Substitutions in an Antibody Against a Post-SET Domain-Containing Protein

The target is the Post-SET domain-containing protein from an Actinomycetes bacterium.

Target sequence: MDAERERRIGLNESVLREVNERIEQAADSFGLGDQPLNLVCECGDPTCVAQITMTPSEYESLRAEPTHFAVAPGHEIADVEQVVERRKGYDVIRKHEGDPAGIARETDPRG

Starting antibody Fv, heavy chain (HC) and light chain (LC): VH: EVQLLESGGGLEQPGGSLRLSCVVSGFTISNYAMNWVRQAPGKGLEWVAIITSENDKKYHADSVKGRFTISRDDSKNTLFLQMNNLRAEDTAVYYCTTMNPLLSPGEKNFWGQGTLVTVSS VL: DIVMTQSPLSLPVSPGEPASISCRSTQSEEENGDYFLDWYLQKPGQSPQLLIYLNIFRASGVPDRFSGSGSGTYFTLKISRVEAEDFGVYYCVQNLDVTLTFGQGTKLEIK

The predicted pose of the binder on its target:
Amino acid sequence: MDAERERRIGLNESVLREVNERIEQAADSFGLGDQPLNLVCECGDPTCVAQITMTPSEYESLRAEPTHFAVAPGHEIADVEQVVERRKGYDVIRKHEGDPAGIARETDPRG
Amino acid sequence: EVQLLESGGGLEQPGGSLRLSCVVSGFTISNYAMNWVRQAPGKGLEWVAIITSENDKKYHADSVKGRFTISRDDSKNTLFLQMNNLRAEDTAVYYCTTMNPLLSPGEKNFWGQGTLVTVSS
Amino acid sequence: DIVMTQSPLSLPVSPGEPASISCRSTQSEEENGDYFLDWYLQKPGQSPQLLIYLNIFRASGVPDRFSGSGSGTYFTLKISRVEAEDFGVYYCVQNLDVTLTFGQGTKLEIK
């Protein structure tokens, strides 16, 4: 795995996590309660247009771990992350320790 | 299915008042932020006001602030726009709309057909 | 306050040709609103209909000839091959804030 590719993947995922943070914030500002949200797939593929669905409560559980991301089924990049939970409509991945997890922690919008 | 039906438009003189209603069926309006958007004849769309789902926070465009008030009655599933001190530039078709693409599954952006308000002496 | 500026304001095009419409926002980069741009089409005599949300996602039933792109304060809607049903007025709007501003509209019209 090229180190530059690993960094680009991590930064792409962090941008999509930021988009999902803003979607949840917007939903809260509009007062949408705990209804399921249209979120973006947080995979490292910059051409991905997949959507995922989860409630704000499920989303908050996801963000409790800065190395976890939600992706459309099958969108994990095995070189840098592993699937740790399969849900209907999305998988939760965890970044491998080392540079992948480091980027995820450094870019954590909550930390 | 889903319907948003605006009413209450009509002809009014400058300085007058009108109250627009939007009766909604097919979903519960208290679960959505609800908007009024207007379009003057031959012109583009202009956002007018929003009422949020929780806490009933209200925001109005500068052009109508102090003159128009958005509100809703959840028991009747109805959105309102109280329009006071009308001006000629308020002449427009007024739409009620959710403008909420964030909800899933089945998220839909819902718009009514509009009601015409004409302000002229 | 956000200002949305569209270009061009009128775009004559023949059916079968591509079209490109742009939208520029004055929103601060600190708001990170890059992804919260919608595109609407209003056909003559009709209410506006959503085409694109979150900058890149097509609304249900929107053909894949429509695509959105852009980042920062500059966004583009492209139609790869204009069809007869595509004529009308296109609006952009940023929906991250509870206070909304539409662009002025771009009239796509038969050349």

Every structure and every outcome here is computed, inferred from how a structure prediction model rates the interface, and none is measured. Residues are numbered sequentially along each chain.

In which direction does the HC substitution threonine 52 to isoleucine push predicted binding? Downward. The parent sequence stays as it is. Thr52 sits in the second CDR loop of the HC and rests against the target's Phe30. With isoleucine there, the model no longer settles on a reliable arrangement, so the new contacts can't be read. Isoleucine is greasy, as Phe30 is, so a simple mismatch of polarity does not explain the loss; its extra bulk might.

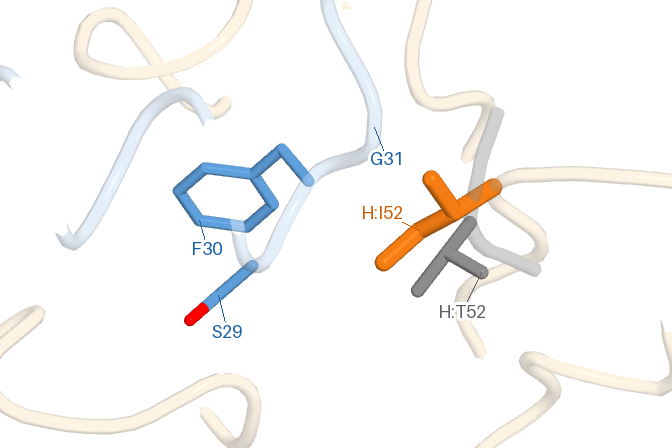
HC threonine 52 to isoleucine, laid onto the parent's pose, with the old side chain gray, the new one orange and the target's Ser29, Phe30 and Gly31 blue. Dashes in these pictures mark polar contacts in a single prediction; some don't hold up in repeat predictions, and the text doesn't count them.

True or false: relative to the parent sequence, LC phenylalanine 36 to tryptophan is predicted to favor binding to the target. False; it is predicted to disfavor binding, and the parent sequence is kept. Phe36 belongs to the first CDR loop of the LC, where its ring lies against the target's Arg22 and Ile23. Tryptophan is also aromatic but larger, and the model finds no dependable placement for this design. A likely reason is that the space filled by phenylalanine does not readily take the bigger ring.

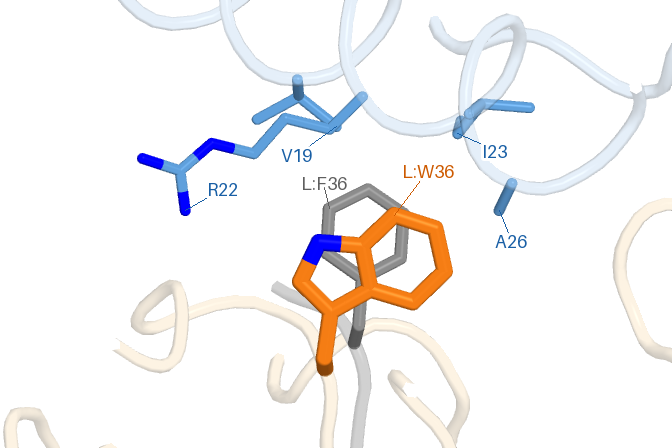
LC phenylalanine 36 to tryptophan, shown with the target's Val19, Arg22, Ile23 and Ala26.

Does the design with HC leucine 102 to alanine, LC leucine 54 to histidine and LC aspartate 97 to asparagine still hold onto the target as well as before, by prediction? No, it is expected to hold on less well, and none of the three is carried forward. In the parent sequence, HC Leu102 covers the target's Ala26 and Phe30 and shares a backbone-to-backbone hydrogen bond with Asn38. LC Leu54 sits against Ile23, while LC Asp97 only grazes Phe30. The changed interface is not modelled with confidence. Alanine is smaller and histidine more polar than leucine, so lost greasy contact is a fair guess, but the three changes can't be separated.

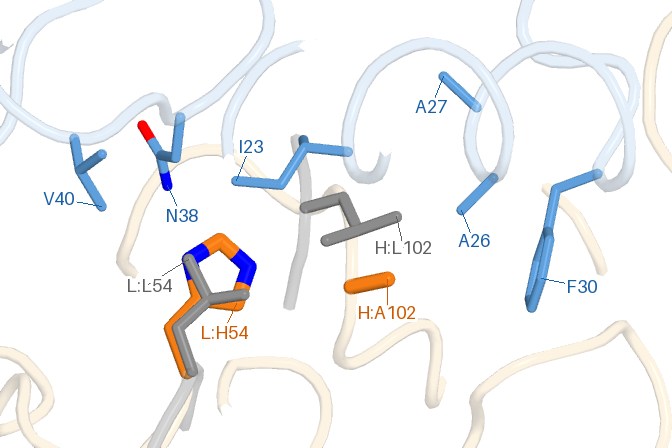
HC leucine 102 to alanine and LC leucine 54 to histidine, near the target's Ile23, Ala26, Ala27, Phe30, Asn38 and Val40.

What's the predicted binding verdict on LC tyrosine 35 to methionine, phenylalanine 36 to tyrosine and phenylalanine 57 to glycine, made together? Unfavorable: weaker binding, so the parent sequence stands. Tyr35 rests on the target's Val15 and Val19, Phe36 on Arg22 and Ile23, and Phe57, in the second CDR loop, on Val40, Val49 and Gln51. No trustworthy new pose emerges to compare. Glycine has no side chain to replace the ring of Phe57, which probably costs contact, though the design does not show which substitution matters most.

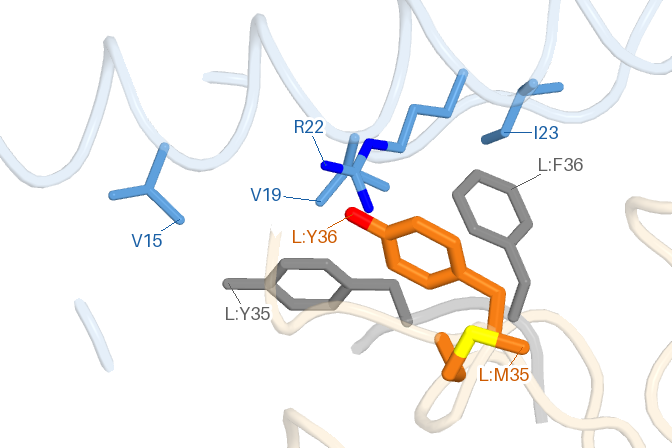
LC phenylalanine 36 to tyrosine and tyrosine 35 to methionine, beside the target's Val15, Val19, Arg22 and Ile23.

In which direction does HC serine 53 to methionine push predicted binding? Downward, and the substitution is dropped. Ser53 lies in the second CDR loop of the HC. Its backbone pairs with that of the target's Phe30, while its side chain hydrogen-bonds to the backbone of Gly31 and rests on that residue. The model can't place the methionine version with confidence. Methionine is much longer than serine, so crowding beside Gly31 is a plausible cause.

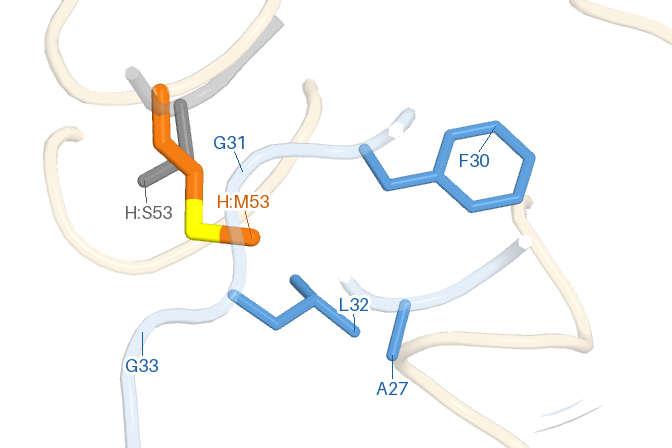
HC serine 53 to methionine, laid onto the parent's pose, with the target's Ala27, Phe30, Gly31, Leu32 and Gly33.

True or false: relative to the parent sequence, HC leucine 102 to lysine, HC proline 105 to methionine and LC aspartate 97 to glutamate together are predicted to favor binding. False; they are predicted to disfavor it, and all three are set aside. Leu102 is the one with firm contacts, to the target's Ala26, Phe30 and Asn38. Pro105 has no lasting contact, and Asp97 makes only a passing one with Phe30. The resulting pose is uncertain. Lysine would bring a positive charge to a mostly greasy patch, a likely handicap, but the design does not isolate it.

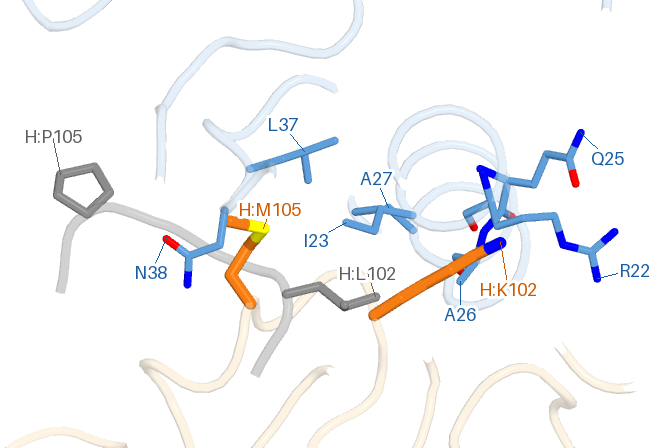
HC leucine 102 to lysine and proline 105 to methionine, laid onto the parent's pose, near the target's Arg22, Ile23, Gln25, Ala26, Ala27, Leu37 and Asn38.

Does the design with HC tyrosine 32 to histidine, HC isoleucine 50 to arginine and LC tyrosine 53 to lysine still hold onto the target as well as before, by prediction? No, it is expected to hold on less well, and the parent sequence is unchanged. HC Ile50 lies against the target's Phe30, HC Tyr32 touches Leu32 lightly, and LC Tyr53 hydrogen-bonds to Gln51. The model is unsure how the altered design docks. Replacing greasy isoleucine with charged arginine beside Phe30 looks unhelpful, although either of the other substitutions may share the blame.

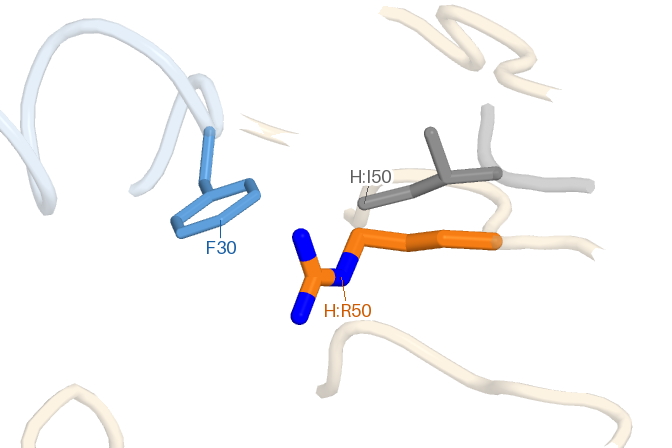
HC isoleucine 50 to arginine, shown with the target's Phe30.

What's the predicted binding verdict on HC glutamate 54 to proline, LC isoleucine 56 to threonine and LC phenylalanine 57 to tyrosine? Unfavorable: weaker binding, and none is retained. HC Glu54 rests on the target's Gly31, LC Ile56 brushes Val49, and LC Phe57 covers Val40, Val49 and Gln51. The new contacts remain unresolved. Both LC substitutions add a polar hydroxyl near valines, which may be unwelcome, but the share owed to each of the three is unknown.

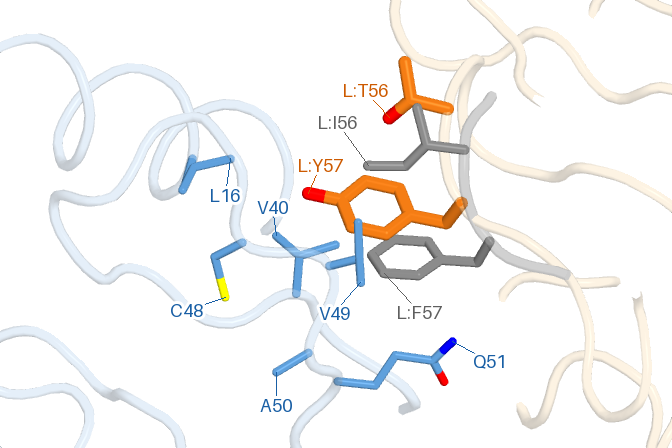
LC phenylalanine 57 to tyrosine and isoleucine 56 to threonine, near the target's Leu16, Val40, Cys48, Val49, Ala50 and Gln51.

In which direction do HC asparagine 31 to histidine, HC leucine 102 to phenylalanine and LC alanine 59 to glutamate push predicted binding? Upward. All three enter the parent sequence. HC Phe102 keeps leucine's contacts with the target's Ala26 and Phe30 and its backbone pairing with Asn38, and adds Ile23. The backbone of HC residue 31 still hydrogen-bonds to Gln35, and LC residue 59 has no steady contact before or after. HC Ser104 loses its packing on Asn38. The larger greasy ring at 102 offers a plausible reason for the gain, but the design does not prove it.

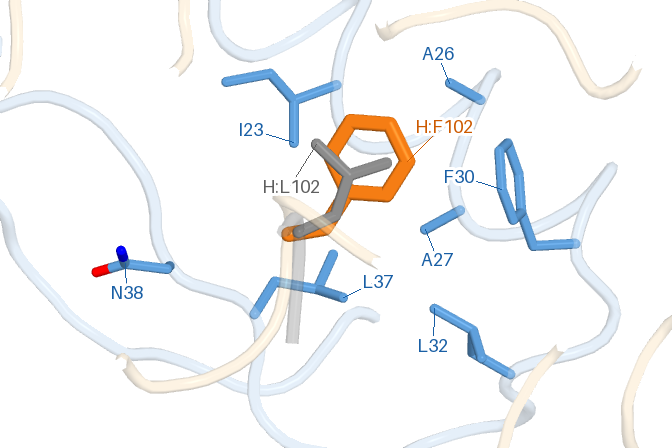
HC leucine 102 to phenylalanine, with the target's Ile23, Ala26, Ala27, Phe30, Leu32, Leu37 and Asn38.

True or false: relative to the parent sequence, HC serine 53 to alanine is predicted to favor binding. True, and Ala53 joins the parent sequence. The side-chain hydrogen bond from Ser53 to the backbone of the target's Gly31 disappears, as does packing on Leu32. The backbone pairing with Phe30 and the contact with Gly31 remain. Elsewhere, HC Leu103 now packs against Gln35 and LC Tyr53 against Asn38. The small, nonpolar alanine seems to suit this spot, and the lost hydrogen bond appears dispensable.

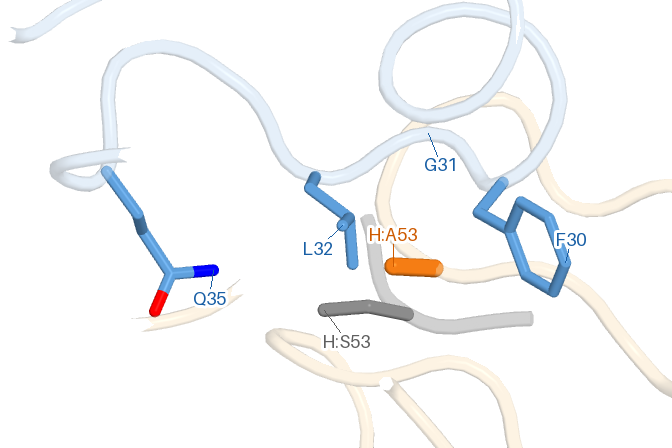
HC serine 53 to alanine, with the target's Phe30, Gly31, Leu32 and Gln35.

Does the design with HC serine 104 to alanine still hold onto the target as well as before, by prediction? Yes, just as well, with no real difference, so the parent sequence keeps Ser104. This residue is in the third CDR loop of the HC, where serine has only light contact with the target's Pro36, Asn38 and Thr53. Alanine shows a backbone-to-backbone hydrogen bond with Pro36 and packs on it. Those firmer contacts bring no predicted gain, and the contacts alone don't say why.

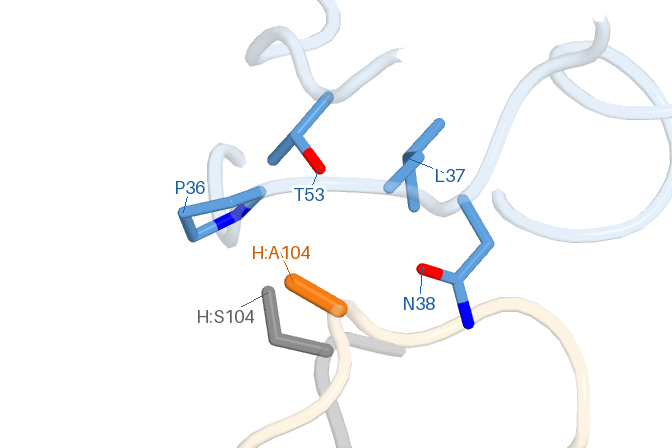
HC serine 104 to alanine, beside the target's Pro36, Leu37, Asn38 and Thr53.

What's the predicted binding verdict on HC serine 104 to glycine, LC leucine 54 to isoleucine and LC phenylalanine 57 to aspartate? Unfavorable: weaker binding, and the parent sequence remains. LC Asp57 keeps contact with the target's Gln51 but loses Val40 and Ala50. LC Ile54 still meets Ile23 but no longer Asn38, while HC Gly104 shows a backbone pairing with Pro36. LC Phe36 gains Val19 and LC Tyr53 a hydrogen bond to the backbone of Asn38, yet HC Phe102 loses Ala27, HC Leu103 its backbone hydrogen bond to Asn38, and LC Tyr35 its hold on Val19. A charged side chain facing Val40 is a likely weakness, though not an isolated one.

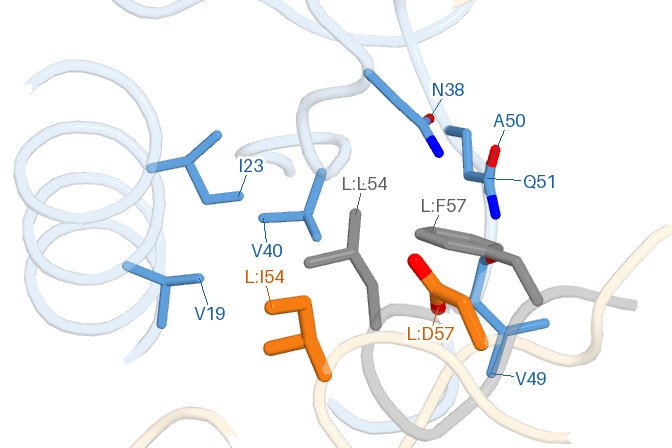
LC phenylalanine 57 to aspartate and leucine 54 to isoleucine, near the target's Val19, Ile23, Asn38, Val40, Val49, Ala50 and Gln51.

In which direction do LC phenylalanine 36 to leucine, phenylalanine 57 to tyrosine and valine 98 to methionine push predicted binding? Downward, and by a large margin; none is kept. All three positions touch the target in the parent sequence: Phe36 meets Arg22 and Ile23, Phe57 meets Val40, Ala50 and Gln51, and Val98 meets Ser29 and Phe30. The model gives no firm picture of the replacements. Altering three contacting side chains at once may compound the damage, but nothing here divides the loss among them.

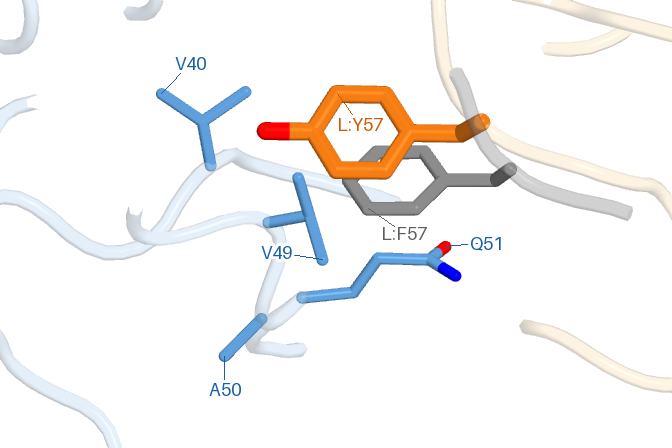
LC phenylalanine 57 to tyrosine, with the target's Val40, Val49, Ala50 and Gln51.

True or false: relative to the parent sequence, HC histidine 31 to asparagine, glutamate 54 to lysine and asparagine 55 to glutamate are predicted to favor binding. False; they are predicted to disfavor it strongly, so His31, Glu54 and Asn55 stay. The backbone hydrogen bond from residue 31 to the target's Gln35 is lost, as is the backbone pairing of residue 54 with Gly31. Asn55 only skims Asp28 through Gly31, and Glu55 has no steady contact. HC Ala53 also loses Gly31, HC Leu103 loses Gln35, and LC Tyr53 loses Asn38. Placing a negative glutamate near Asp28 may contribute, but the three substitutions can't be told apart.

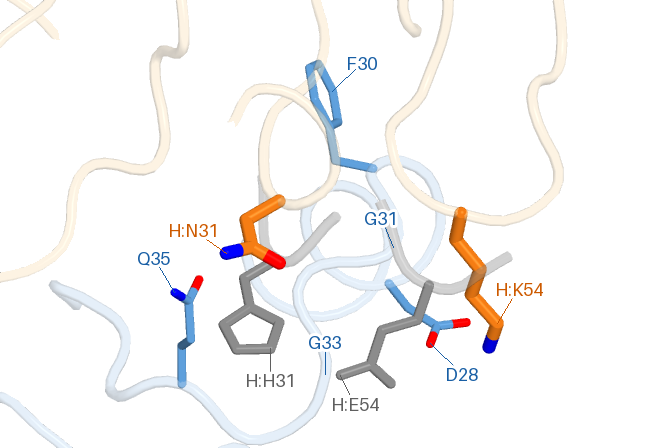
HC glutamate 54 to lysine and histidine 31 to asparagine, near the target's Asp28, Phe30, Gly31, Gly33 and Gln35.

Does the design with HC serine 104 to alanine, LC glycine 33 to arginine and LC asparagine 95 to alanine still hold onto the target as well as before, by prediction? Yes, and even better, so all three join the parent sequence. HC Ala104 pairs through its backbone with the target's Pro36 and packs on Pro36, Leu37, Asn38 and Thr53. LC Arg33 comes near Arg22, a like charge that would not be expected to help, and LC Ala95 gives up a faint touch on Phe30. HC Phe102 gains Leu32, the backbone of LC Asp34 gains a hydrogen bond to Arg22, and LC Phe36 trades Ile23 for Val19. HC Leu103 loses its backbone hydrogen bond to Asn38, and LC Tyr35 loses Val19. Alanine 104 is neutral when tried alone, so the gain may lie with the LC changes or the combination; the contacts don't settle it.

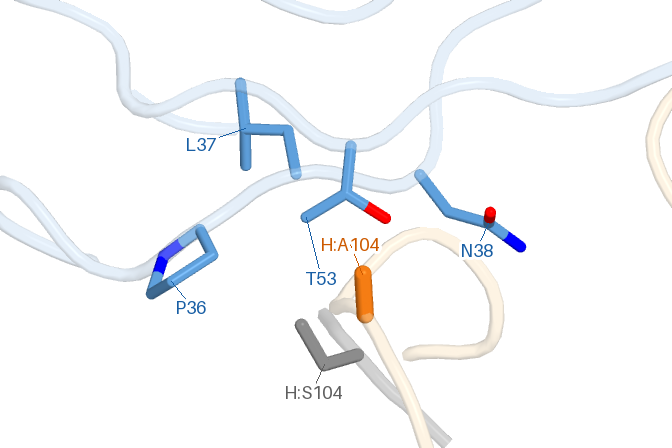
HC serine 104 to alanine, with the target's Pro36, Leu37, Asn38 and Thr53.

What's the predicted binding verdict on HC histidine 31 to asparagine, LC aspartate 34 to lysine and LC tyrosine 35 to isoleucine? Unfavorable: far weaker binding, and the parent sequence is left alone. HC Asn31 retains the backbone hydrogen bond to the target's Gln35, so that contact does not account for the drop. LC Lys34 loses the backbone hydrogen bond to Arg22, though LC Leu96 picks one up, and LC residue 35 has no steady contact either way. HC Ala104 loses Leu37 and Thr53. Lysine's positive charge near Arg22 is a plausible cause, but not a separated one.

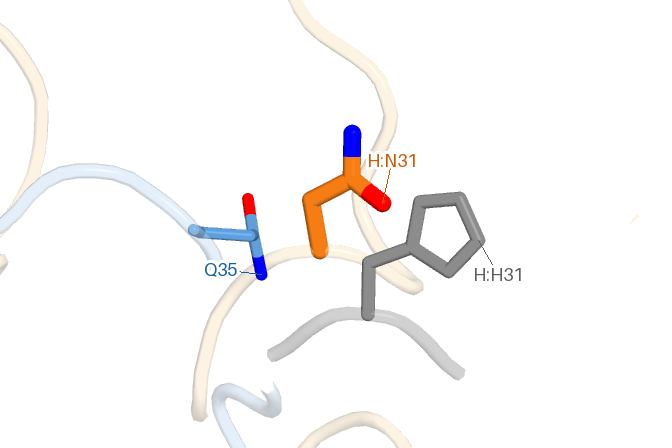
HC histidine 31 to asparagine, with the target's Gln35.

Which design comes out best overall? It is the parent sequence as it now stands, with HC His31, Phe102, Ala53 and Ala104, and LC Glu59, Arg33 and Ala95. It is predicted to bind far better than the starting antibody.

Best design, HC and LC: VH: EVQLLESGGGLEQPGGSLRLSCVVSGFTISHYAMNWVRQAPGKGLEWVAIITAENDKKYHADSVKGRFTISRDDSKNTLFLQMNNLRAEDTAVYYCTTMNPFLAPGEKNFWGQGTLVTVSS VL: DIVMTQSPLSLPVSPGEPASISCRSTQSEEENRDYFLDWYLQKPGQSPQLLIYLNIFRESGVPDRFSGSGSGTYFTLKISRVEAEDFGVYYCVQALDVTLTFGQGTKLEIK

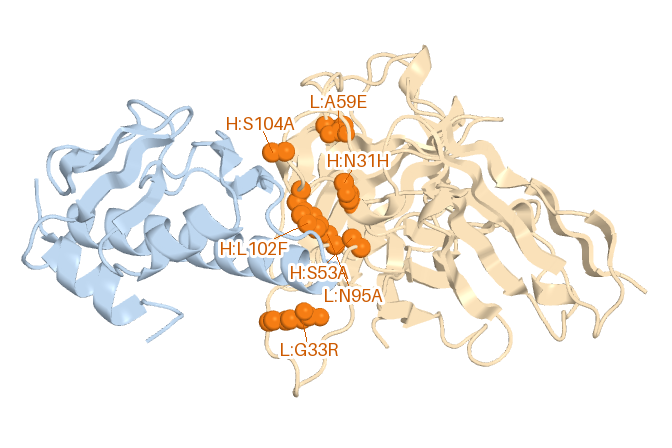
The whole final complex, with the target pale blue, the binder pale orange and the side chains that differ from the start shown as orange spheres.

What does this target want from a binder? The predictions favor a greasy HC surface around the target's Phe30. Position 102 appears to want a large hydrophobic side chain: phenylalanine belongs to a stronger design, alanine and lysine to weaker ones, always with other changes. Position 53 has the clearest evidence, since single substitutions favor small alanine and disfavor long methionine. Threonine at 52 is also better kept than isoleucine. Isoleucine at 50 fits beside Phe30, while arginine appears only in a weaker group. At 104, alanine is at least tolerated.

On the LC, phenylalanine at 36 is favored over tryptophan, and its tyrosine and leucine versions occur only in weaker groups. Phenylalanine at 57 suits the area around Val40 and Gln51; glycine, tyrosine and aspartate all accompany losses there. Leucine at 54 and valine at 98 look worth keeping, on less certain evidence. Near Arg22, Asp34 seems a safer choice than lysine, yet Arg33 sits in the best design, so a positive charge nearby is not always ruled out. The predictions advise against oversized side chains at HC 53 and, more tentatively, against charges where greasy residues meet Phe30 or Val40.